# Reading an antibody interface on an HPt domain

A tryptophan is the only aromatic residue in this largely helical site, where it lies among aliphatic, small polar and charged side chains. The target is an HPt domain-containing protein from Paracoccaceae, and the binder is an antibody Fv.

Target sequence: MNDLSPRGAVLADHPLAPAERLFRKLAGERLDILSTAWVRLESGRQVPEALVEIRSVAHKIAGTAASLGHSALGWHATEVERLCDEGSGRQELQRALRPLISGLADLVED

Starting design: VH: QVQLVQSGAEVKKPGASVKVSCKAFGYTFTFYPMHWVRQAPGQGLEWVGWINPVSGKTNYAQKFQGRVTMTRDTSISTAYMELSRLRSDDTAVYYCARSLTLLTGFDIWGQGTMVTVSS VL: DIQMTQSPSSVSASVGDRVTIACRASESVGALVNWYQQRPGKAPQLLIYAADYLKSGVPSRFSGSGSGTDFTLTINSLQPEDFATYYCQQNRVRSSTFGGGTKLEIK

Every structure and binding effect here comes from computation, not experiment. Binder residues carry the label VH or VL, and numbering is sequential along each chain. Each design is compared with the template, the best design so far.

## CDR-H2, CDR-L2 and CDR-H1

When VH Asn52Tyr and VL Tyr53His are modeled together, the complex is greatly destabilized. In the template, VH Asn52 hydrogen-bonds to target Ser102 and Asp106, while VL Tyr53 lies against target Val39, Ser43 and Arg45. The variant cannot be placed reliably. A bulky tyrosine may disrupt the asparagine's hydrogen bonds, but either mutation could be responsible.

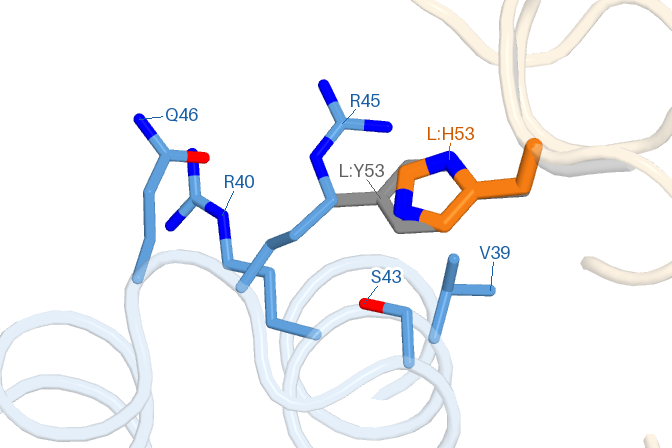
VL Tyr53His is laid onto the template's pose, with the old side chain gray, the new one orange, and target residues including Val39, Ser43 and Arg45 blue. Here and below, any dashes link polar atoms that lie close in one sampled model; a bond that most other predictions lack is treated as absent in the text.

For this binder, VH Phe31Glu is predicted to hinder binding. The phenylalanine rests against target Arg98 and hydrogen-bonds to it through the backbone. Glutamate looks like a natural partner for arginine, yet no dependable pose emerges, so the contacts leave the loss unexplained.

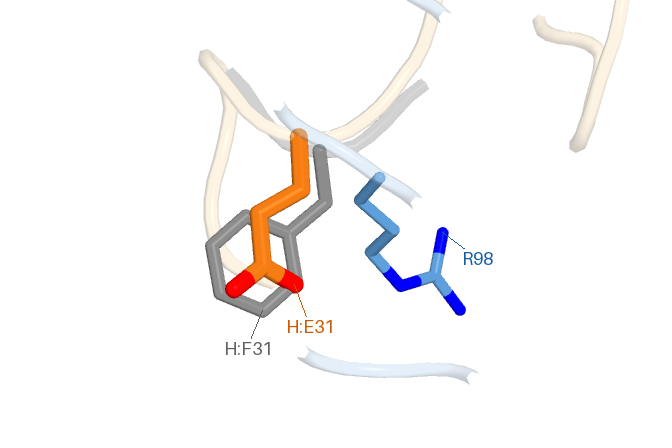
VH Phe31Glu is shown with target Arg98.

Predicted binding strength for the VL Tyr53Ile variant seems level with the template. Isoleucine keeps the contact with target Ser43 but gives up Val39 and Arg45, suggesting that the aromatic ring is dispensable.

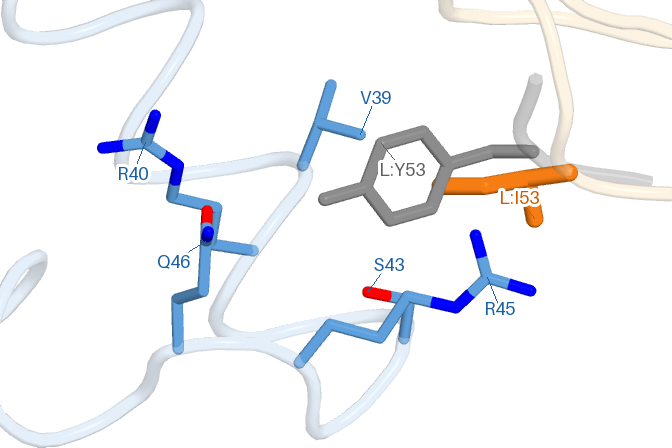
VL Tyr53Ile is shown with target Val39, Ser43 and Arg45.

Now, when it comes to VH Lys57Val, computed binding stays about where it was. Both side chains touch target Asp106, so the positive charge appears to add little, even beside an acid. The starting design remains the template.

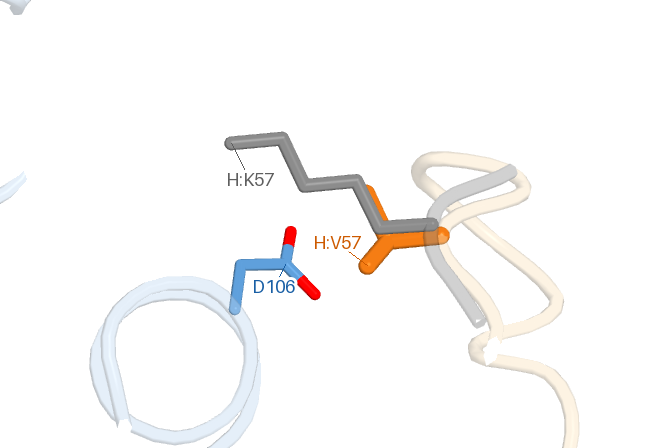
VH Lys57Val is shown with target Asp106.

## Around target Asp32 and Arg98

With VH Leu103Ser and VL Tyr53Ile, the binder's predicted hold on the target tightens. VH Leu103 lies against target Leu31, Asp32 and Ser35, whereas the smaller serine hydrogen-bonds to Asp32. Nearby, VH Thr101 gains a hydrogen bond to target Ser35. VL Ile53 touches target Ser43 and Arg45, but neither it nor VL Ala50 now reaches Val39.

Since VL Tyr53Ile alone is neutral, the gain probably depends on the serine, whose hydroxyl suits a carboxylate better than a hydrocarbon does. Both mutations enter the template.

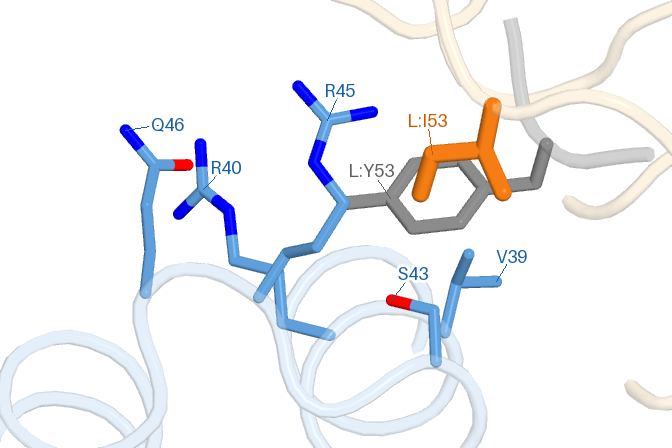
VL Tyr53Ile is shown with target Val39, Ser43 and Arg45.

When VH Ser103Tyr is modeled, the complex is strongly destabilized. The serine hydrogen-bonds to target Asp32, while the tyrosine variant has no trustworthy pose. Tyrosine also carries a hydroxyl, but at the end of a large ring that probably does not fit here.

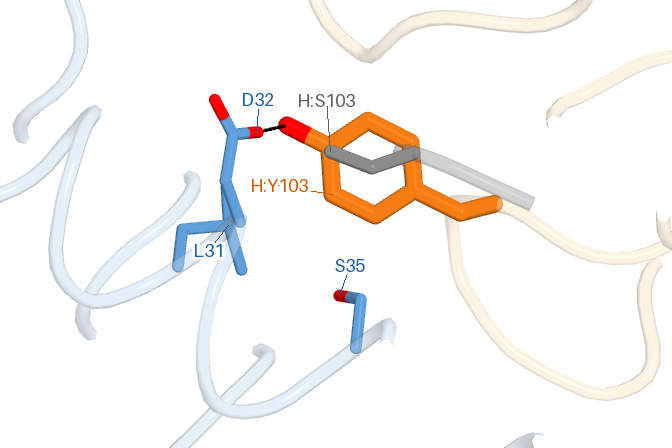
VH Ser103Tyr is shown with target Leu31, Asp32 and Ser35.

For this binder, VH Phe31Gln is predicted to be binding-neutral. Glutamine preserves both the packing against target Arg98 and the backbone hydrogen bond, so neither seems to require a ring.

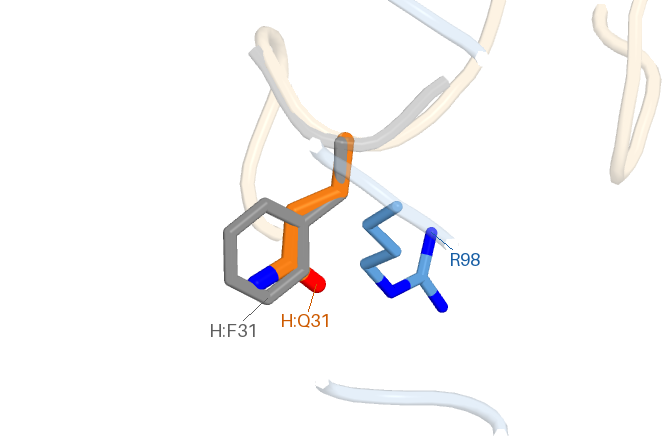
VH Phe31Gln is shown with target Arg98.

Computed binding strength for the variant with VH Phe31Pro and VL Val93Thr seems lower than for the template. Proline still touches target Arg98 but loses the backbone hydrogen bond. VL Val93 contacts target Gly28, Leu31 and Val108 and bonds to Asp32 through its backbone, whereas the more polar threonine makes no lasting contact. The salt bridge from VL Asp52 to target Arg45 also disappears. The cost cannot be assigned to either mutation alone.

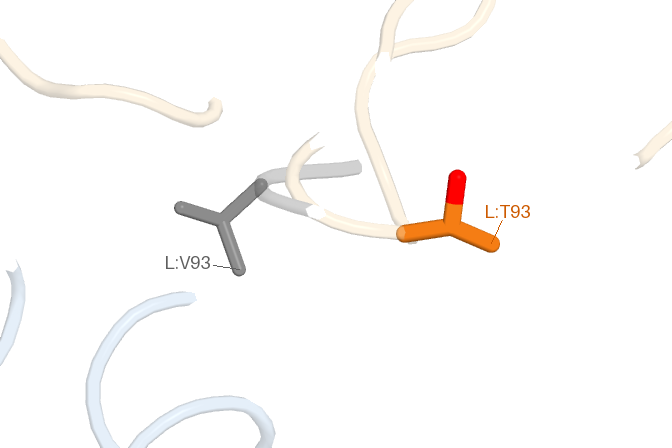
VL Val93Thr is shown with the template laid onto the new pose.

## CDR-H3 and the surrounding loops

Now, when it comes to VH Leu102Pro, predicted binding gets much better. The leucine touches target Ala105, while proline settles against Leu31 and Ile101. Target Val108 also changes partners, from VH Trp50 to VL Arg94. Proline restricts the backbone, so it may hold CDR-H3 in a favorable shape while offering a compact nonpolar surface. This mutation joins the template.

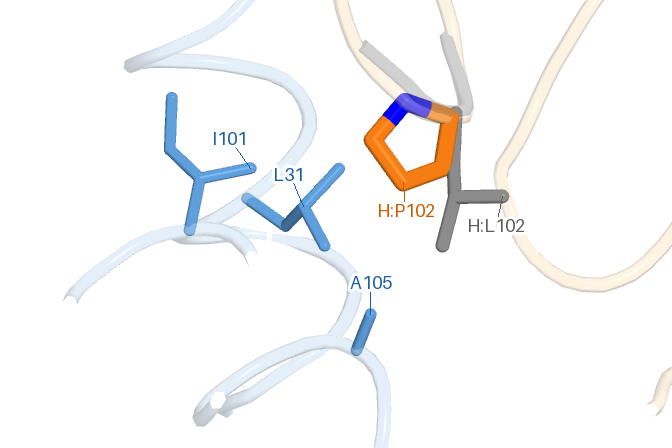
VH Leu102Pro is shown with target Leu31, Ile101 and Ala105.

With VH Asn52His and VL Arg94Ile, the modeled hold loosens sharply. In the template, the asparagine bonds to target Ser102 and Asp106, and the arginine touches Val108. The variant's placement is uncertain. A large loss again accompanies replacement of VH Asn52, which suggests that its hydrogen bonds matter, although a second mutation again clouds the inference.

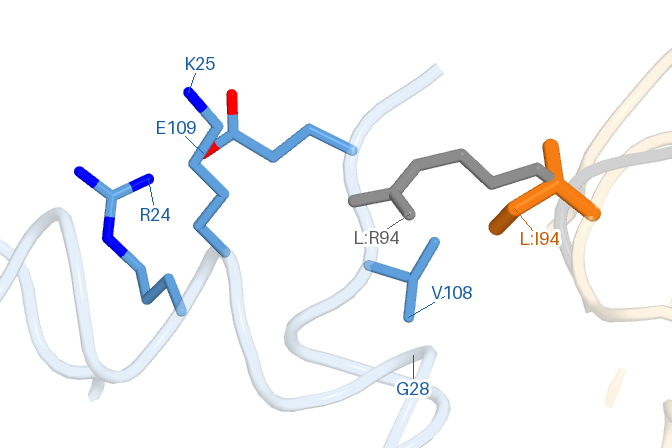
VL Arg94Ile is laid onto the template's pose, with target Lys25, Gly28 and Val108.

When VH Thr101Arg and VH Ser103Asp are modeled, the complex is destabilized. Arginine keeps the threonine's contact with target Trp38 but loses Ile101 and the hydrogen bond to Ser35. The serine bonds to target Asp32 and Ser35 in this template, and aspartate retains only the Ser35 bond. Crowding by arginine and repulsion between the acids are both plausible causes.

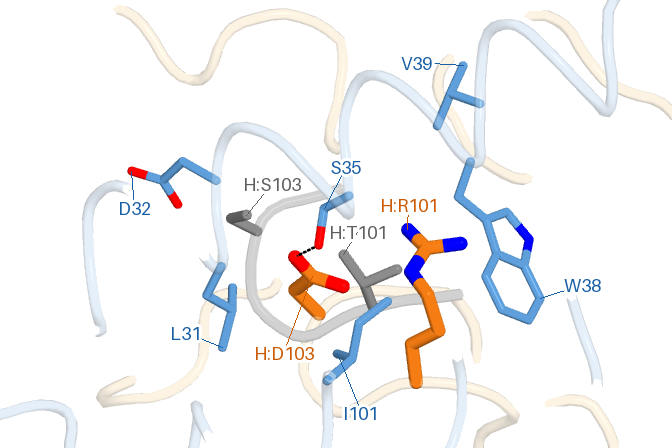
VH Thr101Arg and VH Ser103Asp are shown with target Asp32, Ser35, Trp38 and Ile101.

## CDR-H1 along the target's last helix

For this binder, VH Phe31Trp is computed to be binding-neutral. Either ring leans on target Arg98, and the larger one finds no additional partner.

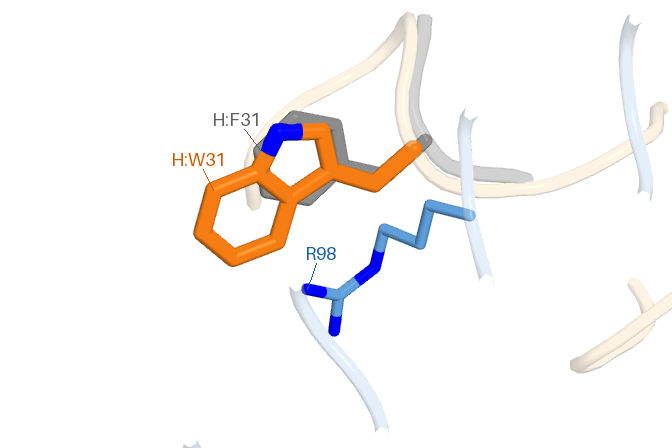
VH Phe31Trp is shown with target Arg98.

Predicted binding strength for the VH Pro33Phe variant seems higher than for the template. The proline has no consistent contact, whereas phenylalanine reaches target Ile101 and Ala105, probably covering nonpolar surface more fully. VH Pro102 gives up target Ile101 and VL Arg94 leaves Val108, while VL Val93 gains packing and a backbone hydrogen bond with Asp32. The mutation is carried forward.

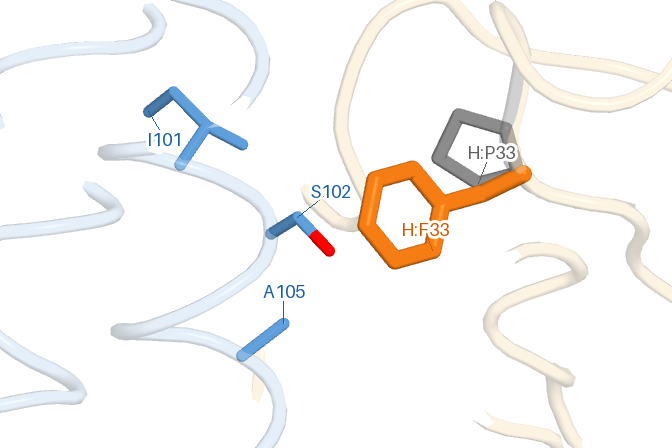
VH Pro33Phe is shown with target Ile101, Ser102 and Ala105.

Now, when it comes to VH Phe31Asp, modeled binding stays about where it was. Aspartate keeps the contact with target Arg98 and adds a backbone hydrogen bond, but no salt bridge. Negative charge alone is therefore an unlikely explanation for glutamate's result on the earlier template.

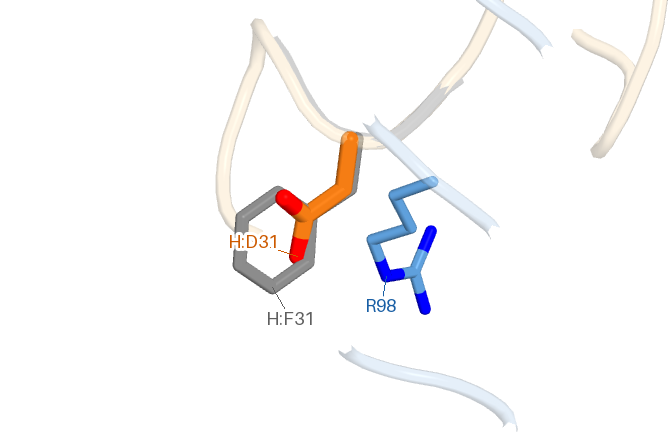
VH Phe31Asp is shown with target Arg98.

## Around target Ser102, Val39 and Gly28

With VH Val54Asn, the predicted hold is essentially unchanged. Both side chains only graze target Ser102, which may be why polarity matters so little here.

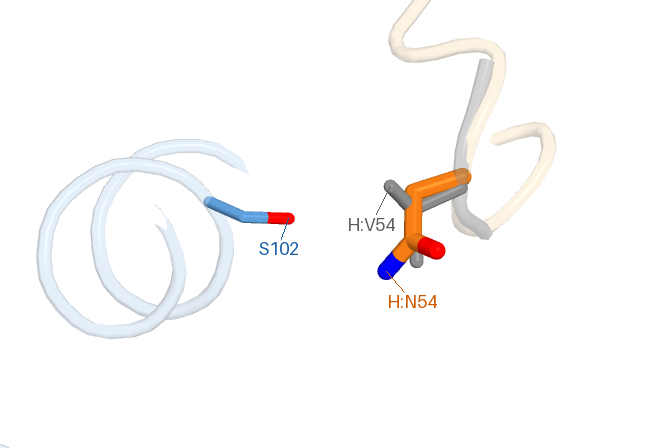
VH Val54Asn is shown with target Ser102.

When VH Thr104Ser and VL Val93Phe are modeled, the complex is largely unaffected. The threonine rests on target Ser35 and Val39, while serine merely brushes Val39. Phenylalanine trades the valine's contact with target Leu31 for Glu29 and keeps the others. The mutations may each be neutral or may offset one another, and neither is kept.

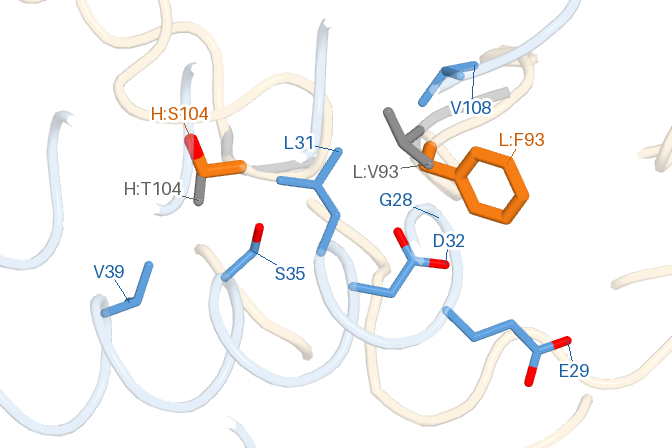
VL Val93Phe and VH Thr104Ser are shown with target Gly28, Glu29, Leu31, Ser35 and Val39.

## The whole interface

The best design combines VH Pro33Phe, VH Leu102Pro, VH Leu103Ser and VL Tyr53Ile. It is predicted to bind far better than the start, and its interface is modeled with confidence.

Final design: VH: QVQLVQSGAEVKKPGASVKVSCKAFGYTFTFYFMHWVRQAPGQGLEWVGWINPVSGKTNYAQKFQGRVTMTRDTSISTAYMELSRLRSDDTAVYYCARSLTPSTGFDIWGQGTMVTVSS VL: DIQMTQSPSSVSASVGDRVTIACRASESVGALVNWYQQRPGKAPQLLIYAADILKSGVPSRFSGSGSGTDFTLTINSLQPEDFATYYCQQNRVRSSTFGGGTKLEIK

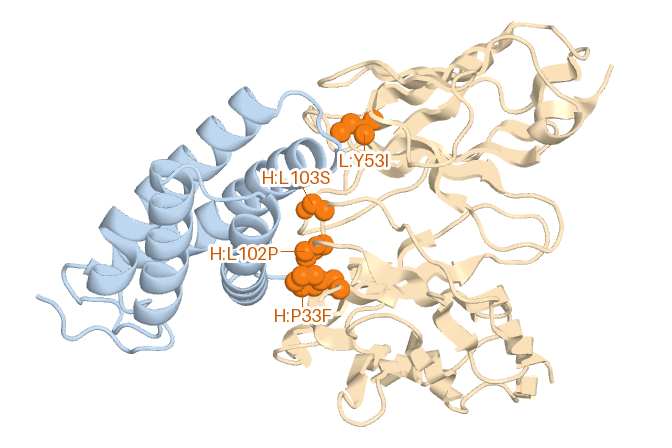
The final complex shows the target in pale blue and the binder in pale orange, with side chains that differ from the start as orange spheres.

The predictions favor compact side chains in CDR-H3: threonine at VH 101 against target Ser35 and Trp38, proline at VH 102 against Leu31, and serine at VH 103 bonding to Asp32. They also favor phenylalanine at VH 33, over target Ile101 and Ala105. On evidence from paired mutations only, they support keeping VH Asn52 for its bonds to target Ser102 and Asp106, and a nonpolar residue at VL 93. The case for VH Thr101 has the same limitation.

VH 54, VH 57 and VL 53 each tolerate a quite different side chain, and VH 31 tolerates several, though glutamate is disfavored. The predictions argue against tyrosine at VH 103 and, less certainly, against rings at VH 52, arginine at VH 101 and an acid facing target Asp32.